The target is an SRCR domain-containing protein from an unclassified Streptomyces.

Target sequence: MTESLPADVADVLAAVLNTDSPVHAALRRQVPHLSVRARCTCGCGTAYFELDTAEVAPAPADPGTVVAAEAQLVTEAGECPGKVLAFMEGGYLSWLEVCSWSDDIEVTLAAARHWIQPRS

Starting nanobody, numbered sequentially along its chain: QVQLVETGGGLVQTGGSLRLSCKASGRTSLIRAIGWFRQAPGKERDFVAKISWYTGHTTYADSVKGRFTISRDNASNMVYLLMNNLKPEDTAVYYCAAGVHPGSSSRSASKYDYWGQGTQVTVSS

Predicted complex (target, then binder):
Amino acid sequence: MTESLPADVADVLAAVLNTDSPVHAALRRQVPHLSVRARCTCGCGTAYFELDTAEVAPAPADPGTVVAAEAQLVTEAGECPGKVLAFMEGGYLSWLEVCSWSDDIEVTLAAARHWIQPRS
Amino acid sequence: QVQLVETGGGLVQTGGSLRLSCKASGRTSLIRAIGWFRQAPGKERDFVAKISWYTGHTTYADSVKGRFTISRDNASNMVYLLMNNLKPEDTAVYYCAAGVHPGSSSRSASKYDYWGQGTQVTVSS
């Protein structure tokens, strides 16, 4: 199916789209149809998506941009330097954002693969 | 493509309080963080406080922790800086700034892409 998702993106999406809700179920069906059209130039790994909306149904959604899933990041030392957020627009996955608030810890999507606690 | 307008500055006595407001308009969907910075005459622009747009996470300069509170009104694109227990060293022009880049902590003014014109805060003895 889609082999265009880098491992950091694929792993984080799987970790955050982890509930039985109709929204997450619909978004999980979208994942095989995603490609990454761009990354943030800041080096954090935030990924902007592209998909053909004719190939897959939208999730139930309010109008506009919605945070569809999120996870707090917790390092091995127990620090909480940021979050990851999966955004949807019009019911379709739109981007996966790395949000950092640490001065001392470099937070990237690649690091986030290892720092997501498996709780919503 | 983002416009920021600060209001609420003024003259206040030591120990007093002010609330600064920053109204964001234009393409506000670009915003990832709003920061407050201040610049005293002859000094560099210093970080004061920041709020992450989508998470609400706040960060403060050590010099203002416990005295200043940054907050956001999600409905109105307004960000506030409540300044309590003001001291003469808080005297400065206060700037609201918007960063459009996710994924890094932004205590540095160079990470902010859009700036307001500033509002003067003067704390008298």

Nothing here is measured in an experiment; all structures and effects on binding are computational predictions.

## Serine at 102

What happens with serine in place of Pro102, in the binder's CDR3 loop? The predicted effect is strongly negative, and the starting design remains the incumbent, the best design so far.

The proline ring rests against the target's Cys40, Thr46 and Glu97. With serine, the nanobody cannot be placed on the target with confidence. Proline offers a nonpolar surface and restricts the backbone, so a small, polar, more flexible residue may give up both fit and loop shape.

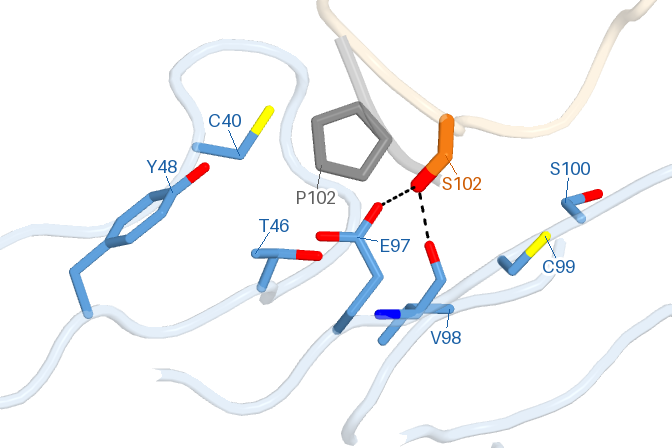
Serine in place of Pro102, with the old side chain gray, the new one orange and target residues, including Cys40, Thr46 and Glu97, blue. The close-ups each come from a single predicted structure, whose polar contacts are dashed; the text follows the consensus of the predictions, so the two can differ.

## Leucine at 32, threonine at 105

How does a candidate fare with leucine in place of Arg32 in CDR1 and threonine in place of Ser105 in CDR3? It is far inferior to the incumbent by the score.

Arg32 forms a salt bridge with the target's Glu97, and Ser105 hydrogen-bonds to the target's Asp103. The edited binder has no reliable modelled position. Threonine keeps a hydroxyl whereas leucine discards a charge, which makes leucine the likelier culprit, but this pair cannot separate them.

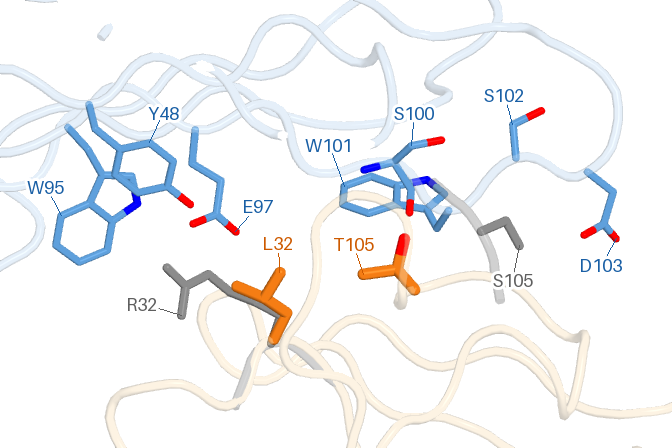
Leucine in place of Arg32 and threonine in place of Ser105, overlaid on the incumbent's pose near target residues Glu97 and Asp103.

## Tyrosine at 55

Turning to CDR2, what should we expect from tyrosine in place of Thr55? This edit is predicted to be very harmful.

Threonine sits against Lys83, Cys99 and Trp101 of the target. Tyrosine also has a hydroxyl, but carries it at the end of a large ring, and no convincing complex emerges. The space may simply suit something more compact.

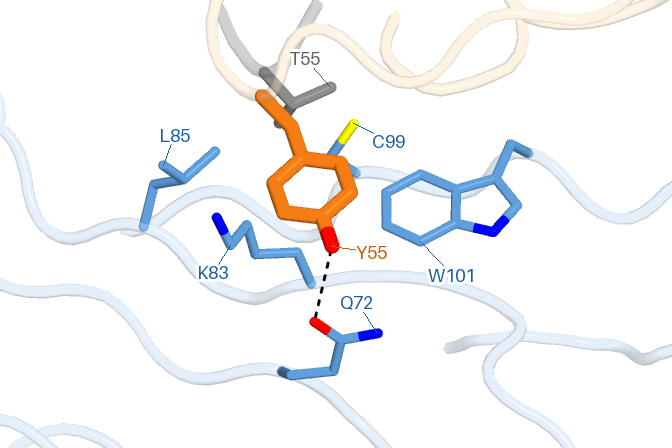
Tyrosine in place of Thr55, beside target residues Lys83, Leu85, Cys99 and Trp101.

## Proline at 54, arginine at 57

What if CDR2 takes proline in place of Tyr54 and arginine in place of His57? Together they are predicted to be severely damaging.

In the incumbent, Tyr54 leans on the target's Phe87, while His57 both touches and hydrogen-bonds to the target's Trp101. The candidate's placement is uncertain. It loses two aromatic rings that meet aromatic partners, and proline may also bend the loop, so either edit could be responsible.

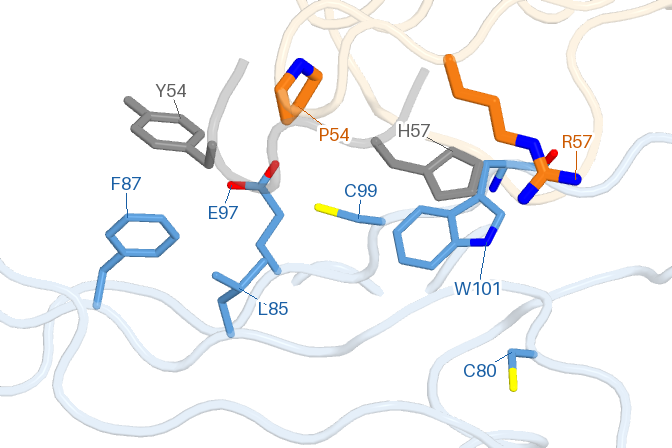
Proline in place of Tyr54 and arginine in place of His57, with target residues including Phe87 and Trp101.

## Isoleucine at 54, phenylalanine at 102

Where do two hydrophobic edits lead, isoleucine in place of Tyr54 and phenylalanine in place of Pro102? By the score, to a greatly inferior candidate.

No dependable pose remains to show what replaces the tyrosine on the target's Phe87, or the proline on its Cys40, Thr46 and Glu97. Isoleucine is branched where tyrosine is flat, and phenylalanine is much bulkier than proline. At one site or both, nonpolar character apparently cannot make up for a different shape.

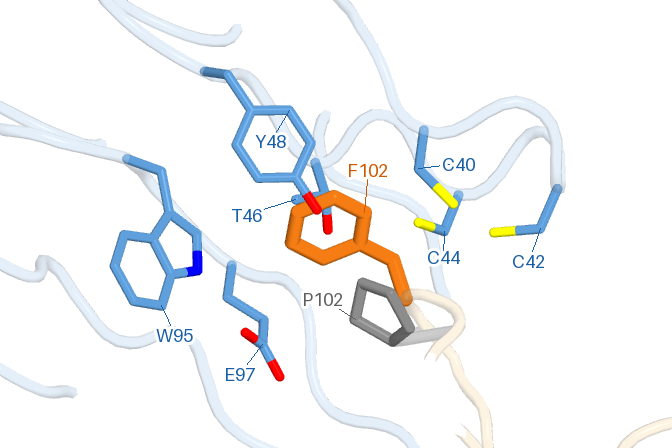
Phenylalanine in place of Pro102, superimposed on the incumbent's pose among target residues including Cys40, Thr46 and Glu97.

## Tryptophan at 32

What does tryptophan in place of Arg32 do as a single edit? Its predicted effect is heavily negative.

Arginine lies along the target's Glu97 and pairs with its negative charge. Tryptophan has plenty of surface but cannot make that salt bridge, and the prediction no longer settles on a trustworthy arrangement. This suggests a need for arginine's charge, its flexible reach, or both.

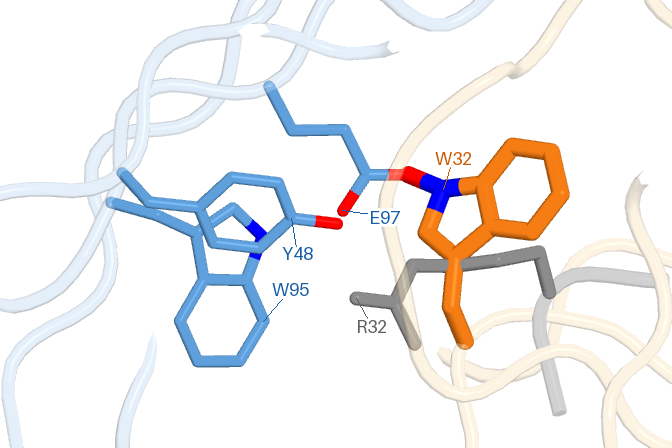
Tryptophan in place of Arg32, near target residues Tyr48, Trp95 and Glu97.

## Valine at 52

What comes of valine in place of Ser52, in CDR2? The predicted effect is strongly positive, and this candidate becomes the incumbent.

Serine only grazes the target's Cys99, whereas valine settles against its Trp101. Contacts also appear elsewhere: the binder's Lys50 hydrogen-bonds to the backbone of target Trp101 and forms a salt bridge with target Asp103, and the binder's Tyr54 reaches target Glu97. A plausible reading is that a small hydrophobic group against the tryptophan ring seats the whole loop better. Notice how much of the change involves residues that are not edited.

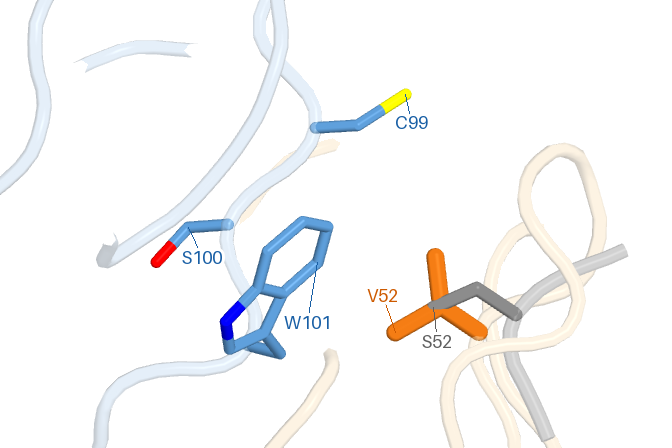
Valine in place of Ser52, with target residues Cys99, Ser100 and Trp101.

## Serine at 102, arginine at 105

With Val52 carried forward, how does CDR3 respond to serine in place of Pro102 and arginine in place of Ser105? The combination is predicted to be highly damaging.

The incumbent's Pro102 now touches Cys40, Cys42, Cys44, Thr46 and Glu97 of the target, while its Ser105 merely skims the target stretch from Ser100 to Asp103. The candidate yields no credible docking. Losing proline could be enough, as it is in the starting design, although the arginine's own effect is unknown.

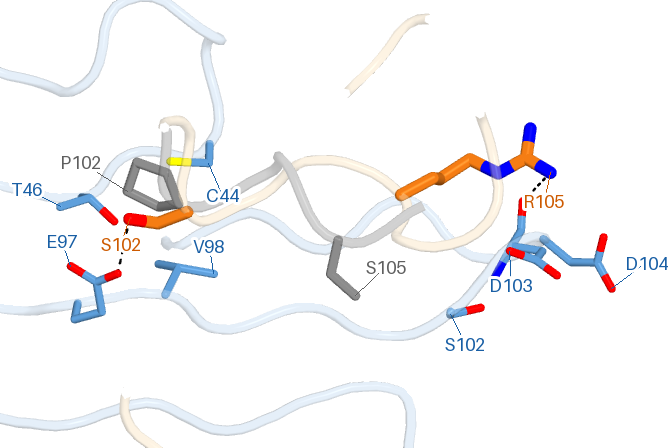
Serine in place of Pro102 and arginine in place of Ser105, with target residues including Cys44, Thr46, Glu97 and Asp103.

## Tyrosine at 52

How about tyrosine in place of Val52? By the score, this candidate is far inferior.

Valine's contact with the target's Trp101 gives way to an unresolved binding arrangement. Aromatic rings can pair well, but only with room and a suitable angle. Tyrosine is probably too large for the space that valine fills.

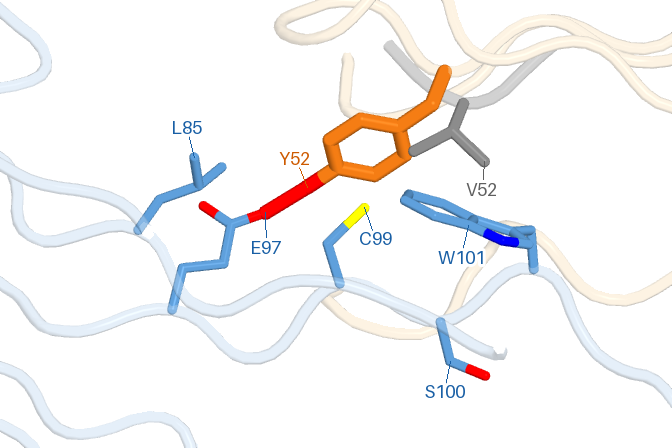
Tyrosine in place of Val52, near target residues including Leu85, Cys99 and Trp101.

## Asparagine at 31

Back in CDR1, what follows from asparagine in place of Ile31? The edit is predicted to be very harmful.

Ile31 has no consistent contact with the target, yet with asparagine the complex cannot be modelled confidently. The contacts do not explain this result. Perhaps the hydrophobic isoleucine supports the loop that presents its neighbour, Arg32.

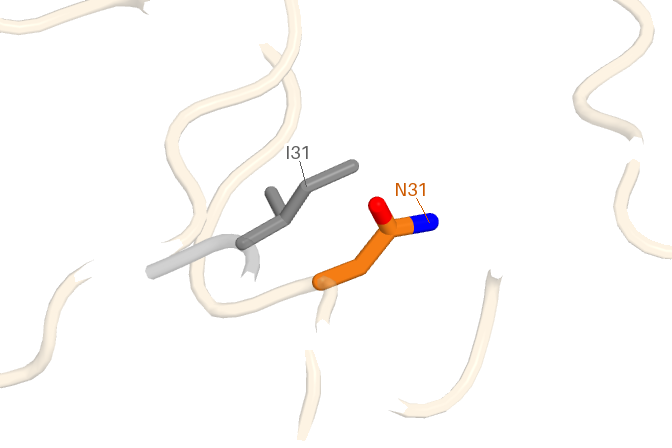
Asparagine in place of Ile31, with no target residue near enough to be drawn.

## Methionine at 52, tyrosine at 107

Suppose we put methionine in place of Val52 and, in CDR3, tyrosine in place of Arg107: which way does the prediction move? The predicted effect is sharply negative.

Methionine keeps valine's contact with target Trp101 and adds target Cys99. Tyrosine, like arginine, lies against target Asp103 and keeps a backbone hydrogen bond with it, but the salt bridge is gone. The binder's Tyr54 also loses touch with target Glu97. The missing charge may be the cost, or the longer methionine may displace CDR2. Either way, touching an extra residue does not guarantee a better design.

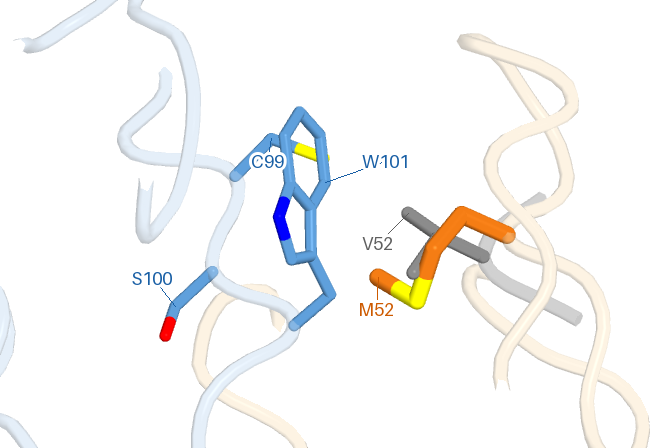
Methionine in place of Val52, beside target residues Cys99, Ser100 and Trp101.

## Valine at 54, serine at 59

What is the result of two smaller side chains in CDR2, valine in place of Tyr54 and serine in place of Thr59? The pair is predicted to be seriously damaging.

Tyr54 spans the target's Phe87 and Glu97, whereas Thr59 only brushes its Trp101. Where the edited nanobody would sit is unclear. Valine probably lacks the ring's reach, but every replacement of Tyr54 so far comes with a second edit, so the case for tyrosine is circumstantial.

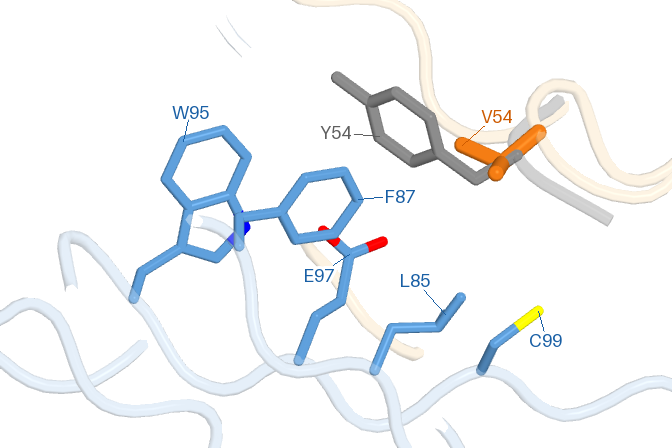
Valine in place of Tyr54, with target residues including Leu85, Phe87 and Glu97.

## Valine at 55, serine at 103

How does the binder do with valine in place of Thr55 in CDR2 and serine in place of Gly103 in CDR3? This candidate is superior by the score, and both edits pass into the new incumbent.

Thr55 touches the target's Cys99 and Trp101; valine touches Leu85 and Trp101. Exchanging a hydroxyl for a methyl group keeps the compact shape, unlike the earlier tyrosine, and plausibly suits those hydrophobic neighbours. Meanwhile, the binder's Ser103 rests on target Cys42, which glycine scarcely reaches, and the binder's His101 joins it there. The gain could come from either edit or from both.

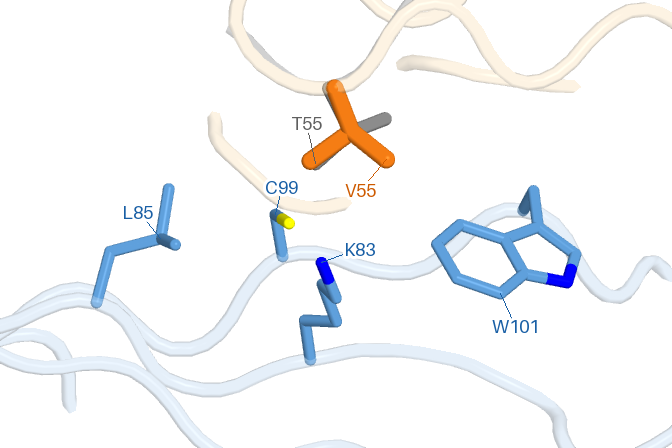
Valine in place of Thr55, among target residues Lys83, Leu85, Cys99 and Trp101.

## Serine at 102, beside Ser103

In this altered CDR3, what does serine in place of Pro102 do? It is predicted to be very harmful.

Here there is a pose to inspect. Proline fits against the target's Cys40, Cys42, Cys44, Thr46 and Glu97. Of these, serine retains only Cys44, while adding a hydrogen bond to the backbone of target Val98. The salt bridge from binder Lys50 to target Asp103 also disappears. The new hydrogen bond seems a poor trade for the ring's broad fit, and the predictions favor proline in both backgrounds where this edit stands alone.

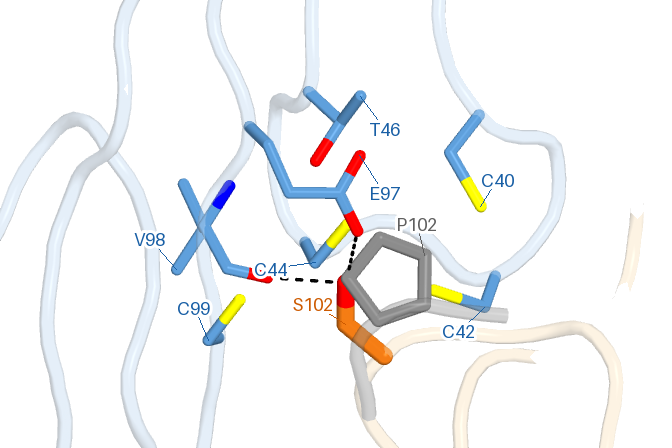
Serine in place of Pro102, with target residues including Cys40, Cys42, Cys44 and Val98.

## Methionine at 57

What would you expect of methionine in place of His57, in CDR2? The candidate is far inferior to the incumbent by the score.

Methionine still lies against the target's Trp101, but histidine's hydrogen bond to that residue is lost. So are the binder's Val52 contact with the same tryptophan and its Lys50 salt bridge to target Asp103. Histidine's rigid, polar ring may hold this part of the interface in register in a way a flexible nonpolar chain cannot.

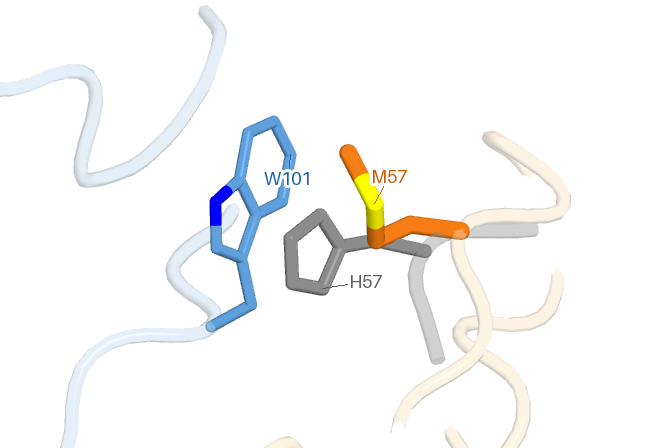
Methionine in place of His57, next to the target's Trp101.

## Glutamate at 52

And glutamate in place of Val52? A large negative effect is predicted.

Valine gives the target's Trp101 a nonpolar partner, while the glutamate version finds no well-defined position. A longer, charged side chain would probably be costly to bury beside that ring, particularly on a target surface that already carries the acidic Glu97 and Asp103.

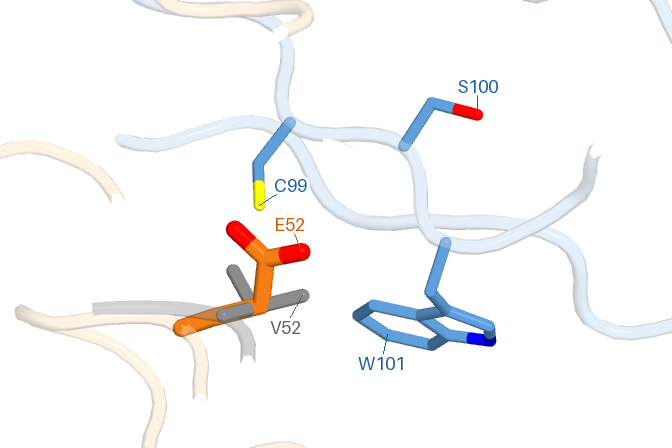
Glutamate in place of Val52, near target residues Cys99, Ser100 and Trp101.

## Tyrosine at 32

How does tyrosine in place of Arg32 compare with the incumbent? The edit is predicted to be severely damaging.

Arginine still makes its salt bridge with the target's Glu97, and with tyrosine the modelled complex becomes unreliable. A hydroxyl could in principle hydrogen-bond to glutamate, but it supplies no opposite charge. Leucine and tryptophan are neutral too, so lost charge is an explanation that fits every replacement at this position.

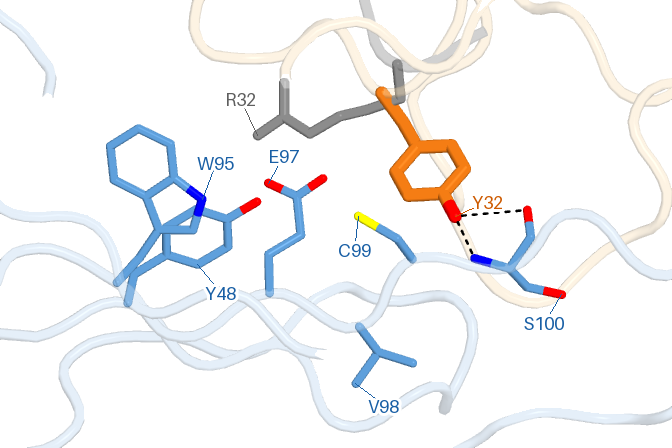
Tyrosine in place of Arg32, with target residues including Tyr48, Trp95 and Glu97.

## What the target asks of a binder

Which design is best overall? It is the one with valine in place of Ser52, valine in place of Thr55 and serine in place of Gly103. It is far superior to the start by the score, and its interface is predicted with confidence.

Final sequence: QVQLVETGGGLVQTGGSLRLSCKASGRTSLIRAIGWFRQAPGKERDFVAKIVWYVGHTTYADSVKGRFTISRDNASNMVYLLMNNLKPEDTAVYYCAAGVHPSSSSRSASKYDYWGQGTQVTVSS

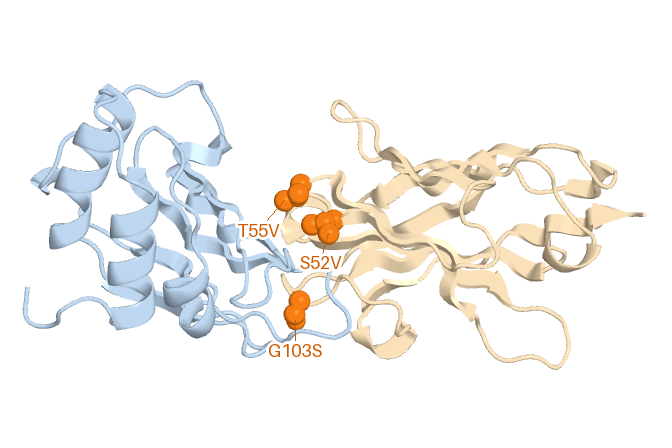
The whole final complex, with the target pale blue, the binder pale orange and the side chains that differ from the start as orange spheres.

The predictions favor positive charges facing the target's acids: binder Arg32 at Glu97, and binder Lys50 and Arg107 at Asp103, where binder Ser106 adds a hydrogen bond. Around the target's Trp101, they favor a compact hydrophobic valine at binder position 52 and a hydrogen-bonding histidine at 57. The binder's Tyr54 supplies a ring against target Phe87, though its importance is inferred only from paired edits.

At the target's cysteine-rich loop, the predictions favor the binder's rigid Pro102, flanked by His101 and Ser103, which both meet target Cys42. That serine is supported only jointly with binder Val55, which lies on target Leu85 and Trp101.

They weigh against neutral replacements for Arg32, bulky rings at 52 or 55, an acid at 52, and giving up the binder's Pro102 or the hydrogen bond of its His57. They also favor keeping the binder's hydrophobic Ile31, even though it makes no steady contact with the target.